# A minibinder against 6-carboxy-5,6,7,8-tetrahydropterin synthase

A leucine on a surface loop, ringed by polar neighbours, marks this site on 6-carboxy-5,6,7,8-tetrahydropterin synthase from a marine sediment metagenome. A 71-residue minibinder meets it with helices 3 and 4. Nothing here has been made or tested: structures and binding effects alike are predictions.

Target sequence: MYRVRKEFRFEAAHQLPNHDGKCKNLHGHSYKFEVFIVGNMPLSHAGGPKEGMLIDFYDVTVAAKEIIGLLDHTFLNDTAKAHLDVDVTTAENLAYGLFNFFFRRISHRPIGGIHVEKVRVWETATAYAEYTG

Starting binder: NRERNIRLLREILEATSAGDLDRVERLVAQVQIEPDSLAVLRHFYRGAKKSKKGAANFMRIAEVLIEQLSQ

The two are predicted to dock like this:
Amino acid sequence: MYRVRKEFRFEAAHQLPNHDGKCKNLHGHSYKFEVFIVGNMPLSHAGGPKEGMLIDFYDVTVAAKEIIGLLDHTFLNDTAKAHLDVDVTTAENLAYGLFNFFFRRISHRPIGGIHVEKVRVWETATAYAEYTG
Amino acid sequence: NRERNIRLLREILEATSAGDLDRVERLVAQVQIEPDSLAVLRHFYRGAKKSKKGAANFMRIAEVLIEQLSQ
């Protein structure tokens, strides 16, 4: 079984309305998220343009550009609700919402051999949350 | 100065809608709010100078700050 990973970044502002500290007020992050994909080498790739690849990293990038185009430089409370079905914009919930987004675009049925393993979200250089499906 | 900041943010909305970026810059410079929120306002103002989408996102930020200050 192989694993590949690609990371992406966006900037957004948000607030946590029920928080009892500074996060209640509007503040921003430079987010990073990582998409982890696992599986067996797809038989359909043999002899073709994707031979030797678990997944083409370009296909991961196309999916990422779609969601980043909707989240980047926005008020994330609005856009995460609209596009990821996330109400409370914690790193944990963003990881869950992003996992579902990439799962729908990348993961195949078991006979396809690949799936999204997890998504990891970083709010700072030192702190992350992840969701494993 | 809560009332003053709300008035400034409303003027920022008007000036942004009118495309009067010189006025927006002068108004943003007068806003005196919590530092992290001010940093967000200034960051989104830079985006407003680049595109109509950036201007719309900036106006949404100003609206959120008006709500925050009104509570």

Every replacement is in the binder, and each candidate is built from and compared with the incumbent, the best design so far.

## Helices 3 and 4 around the target's Leu26

Problem. Is there any binding penalty from V40F?

Solution. Yes, a large one is predicted. Val40, on helix 3, nestles against the target's Ala13, Leu26 and His27. With phenylalanine, no reliable bound arrangement emerges, probably because the ring is too bulky for this recess.

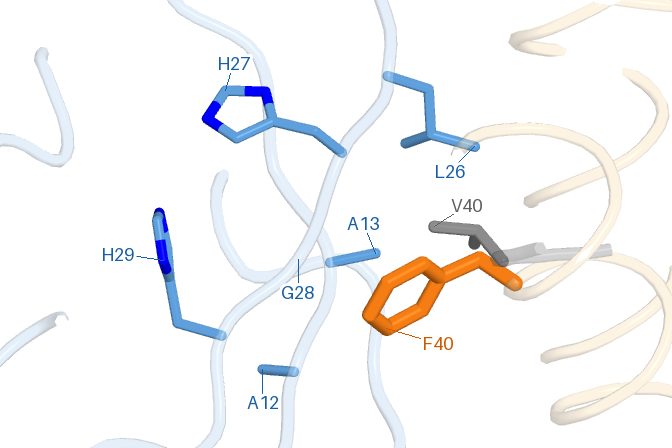
V40F near target Ala13, Leu26 and His27, with the old side chain gray, the new one orange and target residues blue. Only one of the repeated predictions is pictured each time, with dashes for its possible hydrogen bonds; the text follows the consensus of the predictions, so the two can differ.

Problem. Does S37E favour binding or disfavour it?

Solution. It favours predicted binding, and the candidate becomes the incumbent. Ser37, on helix 3, hydrogen-bonds to the backbone of target Leu26, whereas glutamate only grazes target Asn25 and Leu26. Binder Val64 also loses touch with Leu26, so the contacts leave the gain unexplained.

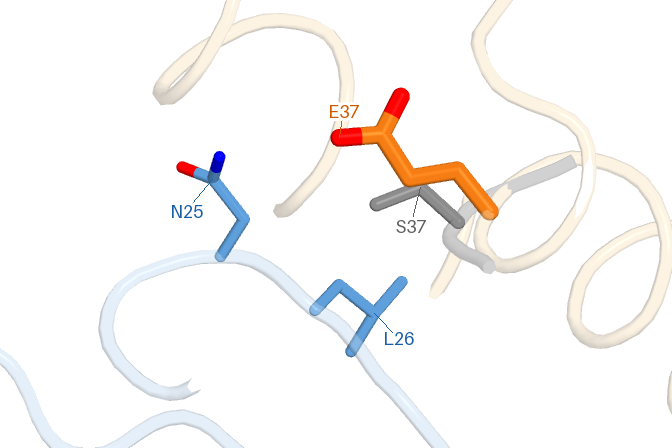
S37E beside target Asn25 and Leu26.

Problem. How does the I61F candidate fare against the incumbent?

Solution. It fares far worse in the prediction. Ile61, on helix 4, rests against the target's Leu26 and Phe75. Phenylalanine is also hydrophobic, yet yields no dependable complex, which suggests that shape matters as much as greasiness.

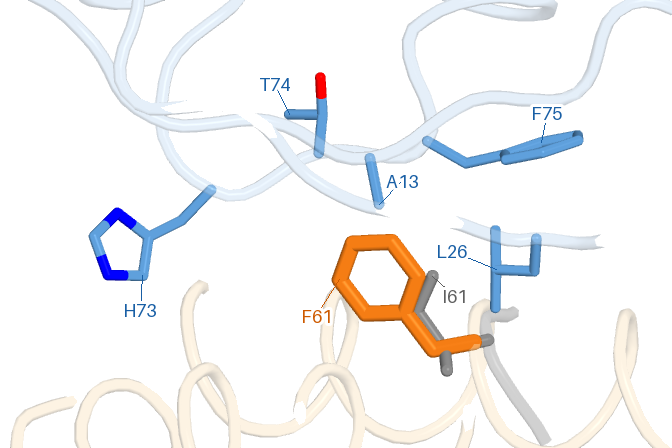
I61F among target Ala13, Leu26, His73, Thr74 and Phe75.

Problem. After R46E, does the binder bind more or less avidly?

Solution. More avidly, the model suggests, so Glu46 joins the incumbent. Neither arginine nor glutamate at this helix 3 position keeps a steady contact with the target. The charge reversal may act through overall electrostatics or the binder's own fold, but the contacts cannot say.

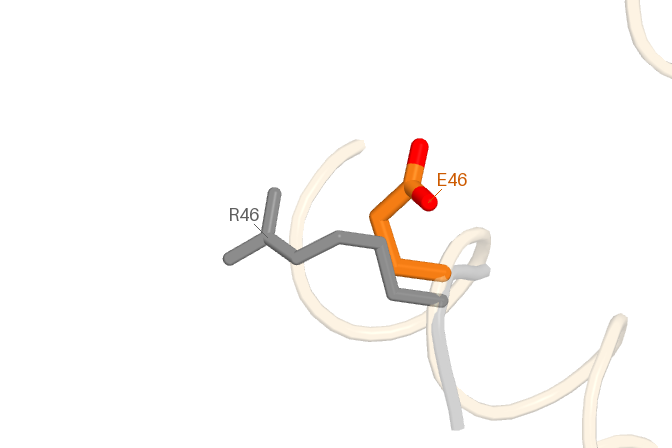
R46E, with no target residue close enough to draw.

Problem. Do R60L and L65K together carry a binding penalty?

Solution. Yes, a heavy predicted penalty. On helix 4, Arg60 lies against target Phe75 and forms a salt bridge with target Asp78, while Leu65 touches target Leu26. The candidate has no trustworthy docked structure. Losing the salt bridge or putting a charge beside a leucine could each be responsible.

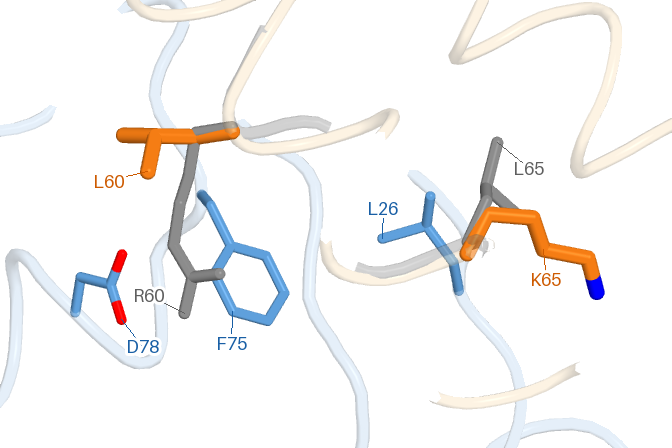
R60L and L65K, laid onto the earlier design's pose, near target Leu26, Phe75 and Asp78.

Problem. Does Q68I favour binding or disfavour it?

Solution. It strongly disfavours computed binding. Gln68, on helix 4, leans on target Asn25 and hydrogen-bonds to target Gln15 and the Leu26 backbone. Isoleucine merely rests against Gln15. It has no amide to donate or accept hydrogen bonds, which likely explains the loss.

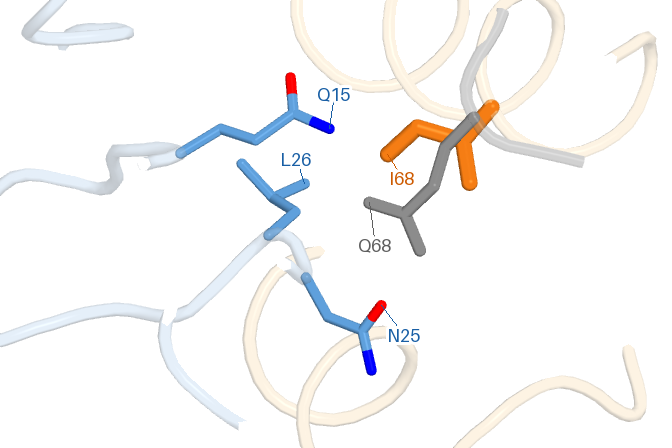
Q68I beside target Gln15, Asn25 and Leu26.

## The side facing the target's His73

Problem. How does a candidate with A39D and G47P compare with the incumbent?

Solution. It fares better in the model, and both helix 3 replacements are kept. Position 39 has no lasting target contact before or after. Pro47 reaches target His73, which glycine did not. Binder Phe44 gains target Ala12, and binder His43 trades its hydrogen bond to target Glu11 for packing. The proline may help seat the helix, but neither replacement can take sole credit.

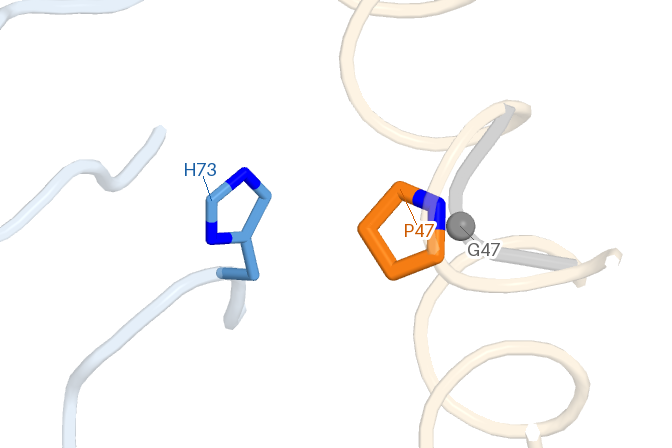
G47P next to target His73.

Problem. After P47L, is binding more or less avid?

Solution. Less avid, by prediction. Leucine still touches target His73, but binder His43 no longer packs against target Glu11, nor binder Phe44 against target Ala12. The larger side chain may nudge helix 3 away from that strand.

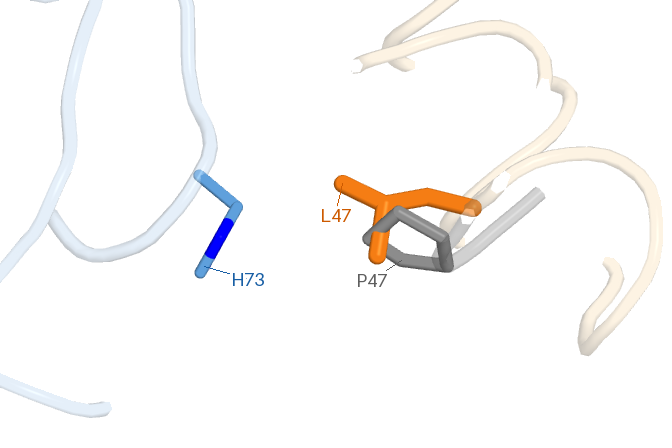
P47L next to target His73.

Problem. Is there a penalty when P47L is combined with L65Y?

Solution. Yes, and the modelled penalty is large. Leu47 and Tyr65 keep their predecessors' partners, target His73 and Leu26, and binder Val64 regains Leu26. However, binder Val40, His43 and Phe44 let go of target Ala13, Glu11 and Ala12, respectively. Since P47L alone costs less, the bulky tyrosine probably adds to the damage.

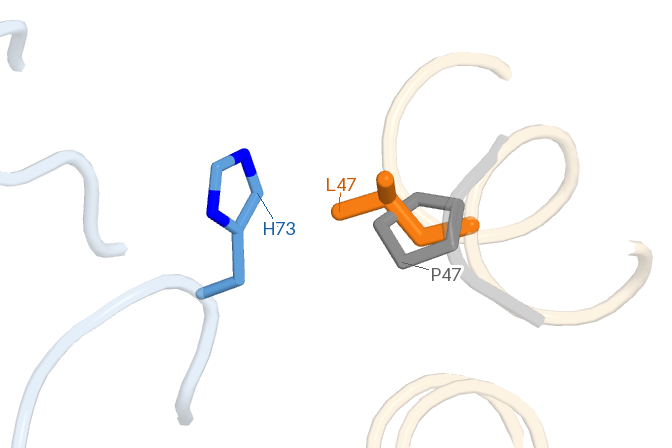
P47L, one of the paired replacements, beside target His73.

Problem. Do H43D and P47G together favour binding or disfavour it?

Solution. Neither, it seems: predicted binding is about level, and the incumbent stays. On helix 3, Asp43 keeps the hydrogen bond to target His73 but gives up histidine's packing on Glu11 and His73. Gly47 makes no steady contact, and binder Phe44 loses target Ala12. These packing contacts therefore look dispensable, unless the replacements offset each other.

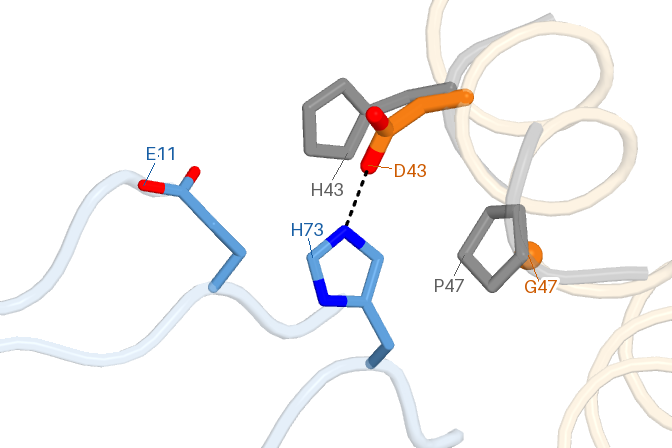
H43D and P47G near target Glu11 and His73.

## The target's Phe75 patch and the face of helix 3

Problem. How does the candidate with R60N and I61F fare?

Solution. Far worse, as modelled, with no convincing placement on the target. Asparagine cannot reproduce Arg60's salt bridge to target Asp78, and the ring again replaces Ile61 beside target Leu26 and Phe75. I61F is already very costly alone, so the effect of R60N stays unknown.

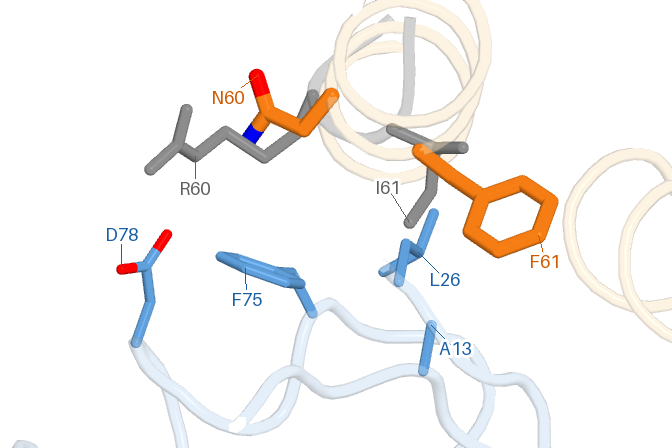
R60N and I61F near target Ala13, Leu26, Phe75 and Asp78.

Problem. After E37Q and H43S, does the binder hold on more or less avidly?

Solution. Apparently neither; computed binding is much the same, and the incumbent remains. Gln37 brushes target Asn25 and Leu26 as glutamate does. Ser43 loses histidine's packing but still hydrogen-bonds to target His73. Target Leu26 gains binder Val64 and loses binder Val40, while binder Gln68 drops its bond to target Gln15. A small polar residue may suffice at 43, and charge may be optional at 37.

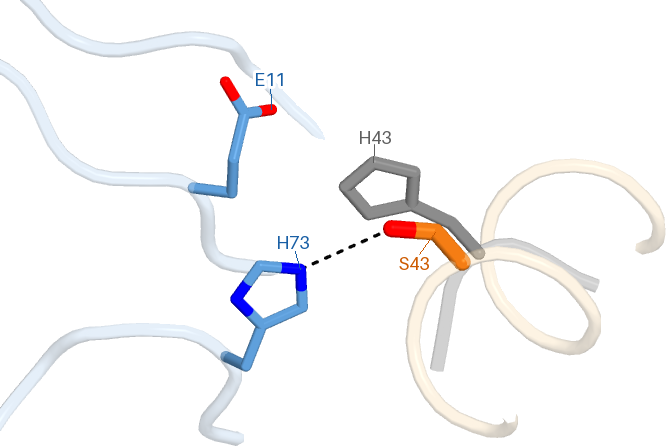
H43S near target Glu11 and His73.

Problem. Is there any binding penalty from V40F with H43D?

Solution. Yes, a severe one is expected. Of valine's partners on the target, Phe40 keeps His27 but loses Ala13 and Leu26. Asp43 scarcely reaches target His73, although binder Val64 recovers Leu26. Given the result for V40F alone, the ring is the likelier cause, perhaps propping helix 3 off the surface.

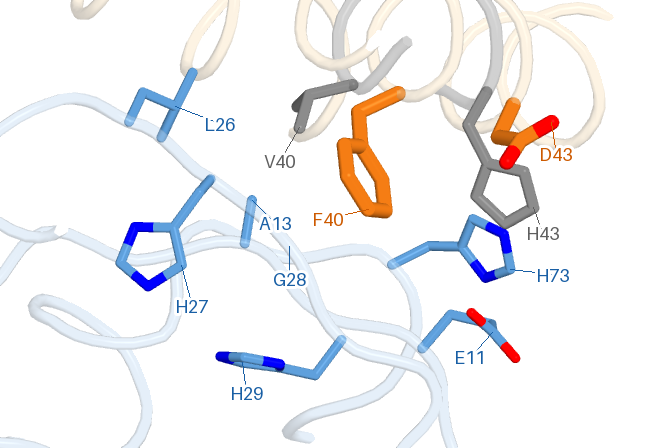
V40F and H43D near target Glu11, Ala13, Leu26, His27 and His73.

## The target's Leu26 loop and neighbouring strand

Problem. Does E37N favour binding or disfavour it?

Solution. It sharply disfavours predicted binding. Glutamate's light touch on target Asn25 and Leu26 shrinks to Leu26 alone, and binder Val64 regains that leucine. Such small shifts do not explain the drop. Asparagine is shorter and a poorer helix former than glutamate or glutamine, which may contribute.

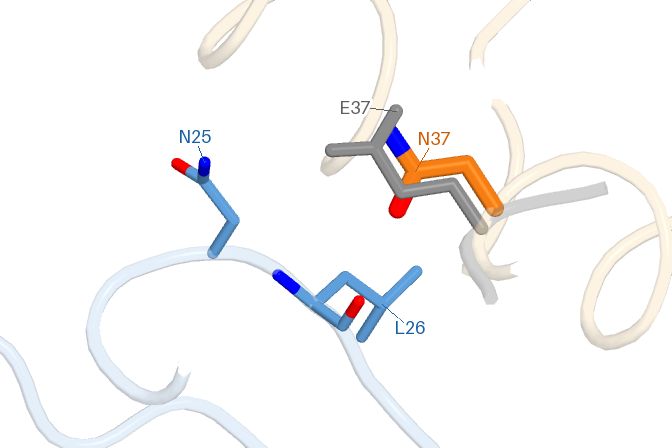
E37N beside target Asn25 and Leu26.

Problem. How does E37W fare against the incumbent?

Solution. It is predicted to fare far worse. Tryptophan lies against target Asn25, which glutamate only skims, and binder His43 swaps packing on target Glu11 for a hydrogen bond. But binder Val40 loses target Ala13, and binder Gln68 loses its bond to target Gln15. The large ring seems to win its contact by unsettling others.

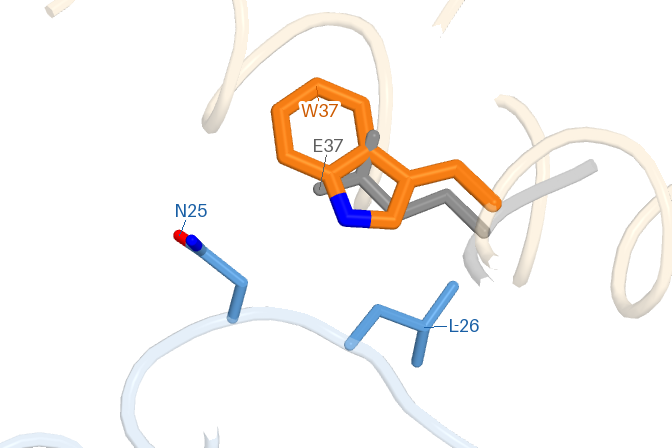
E37W beside target Asn25 and Leu26.

Problem. After L65E, is the target bound more or less avidly?

Solution. Less avidly, according to the model. Leu65 packs against target Leu26, whereas glutamate hardly meets it. A carboxylate is a poor partner for a hydrocarbon side chain, so lost hydrophobic contact is a plausible cause.

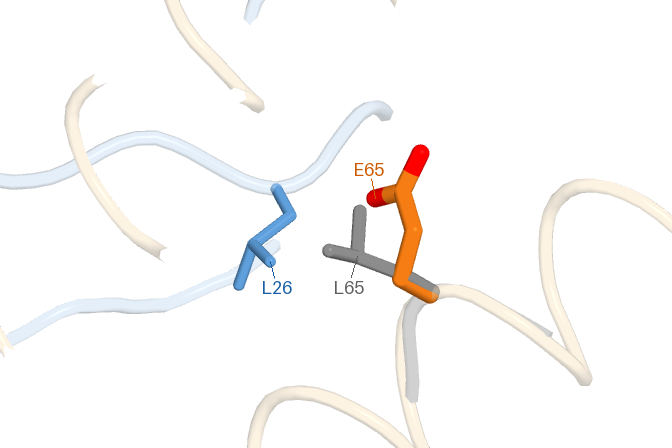
L65E beside target Leu26.

Problem. Do H43F and I61R bring a binding penalty?

Solution. Yes, a large computed one, and no credible complex forms. Phenylalanine cannot make His43's hydrogen bond to target His73, and arginine brings a charge to Ile61's hydrophobic place by target Leu26 and Phe75. Either could be to blame.

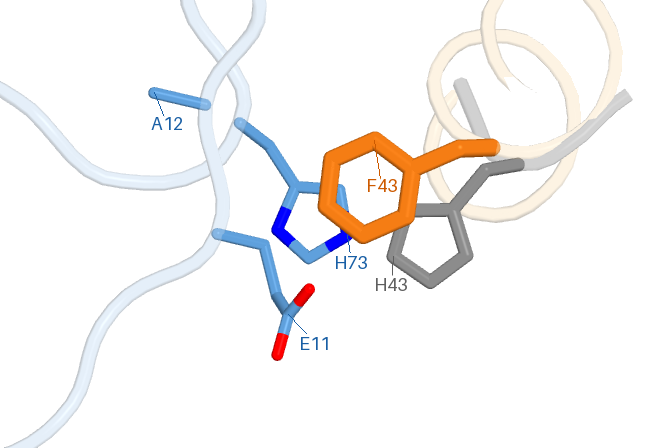
H43F, laid onto the earlier design's pose, near target Glu11, Ala12 and His73.

## The whole interface

The best design carries S37E, R46E, A39D and G47P. It is predicted to bind far better than the starting binder, with a confidently modelled interface.

Final sequence: NRERNIRLLREILEATSAGDLDRVERLVAQVQIEPDELDVLRHFYEPAKKSKKGAANFMRIAEVLIEQLSQ

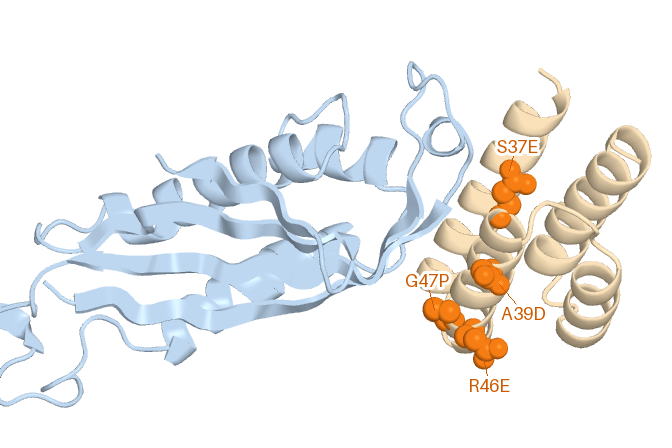
The final complex, with the target pale blue, the binder pale orange and side chains that differ from the start as orange spheres.

The predictions favour aliphatic side chains around the target's Leu26: binder Val40, which also meets Ala13 and His27; Ile61, which also meets Phe75; and Leu65. Every candidate with an aromatic ring at these positions, or a charge at 61 or 65, does worse. Binder Gln68 supplies the amide that the target's Gln15 and Leu26 backbone appear to need.

Along the target's His73 loop, the design uses binder Phe44, Lys53, Asn57 and Val64, none of which is varied, and Arg60, whose salt bridge to target Asp78 is never tested alone. Position 43 seems to tolerate different polar residues when the hydrogen bond to His73 survives. At 47, proline is preferred to leucine.

At the margin, the predictions favour Glu37, with glutamine apparently acceptable, and argue against asparagine or tryptophan there. They also favour Glu46 away from the contact surface, while Asp39 is carried along without a separate test. Above all, they discourage adding bulk around the target's Leu26.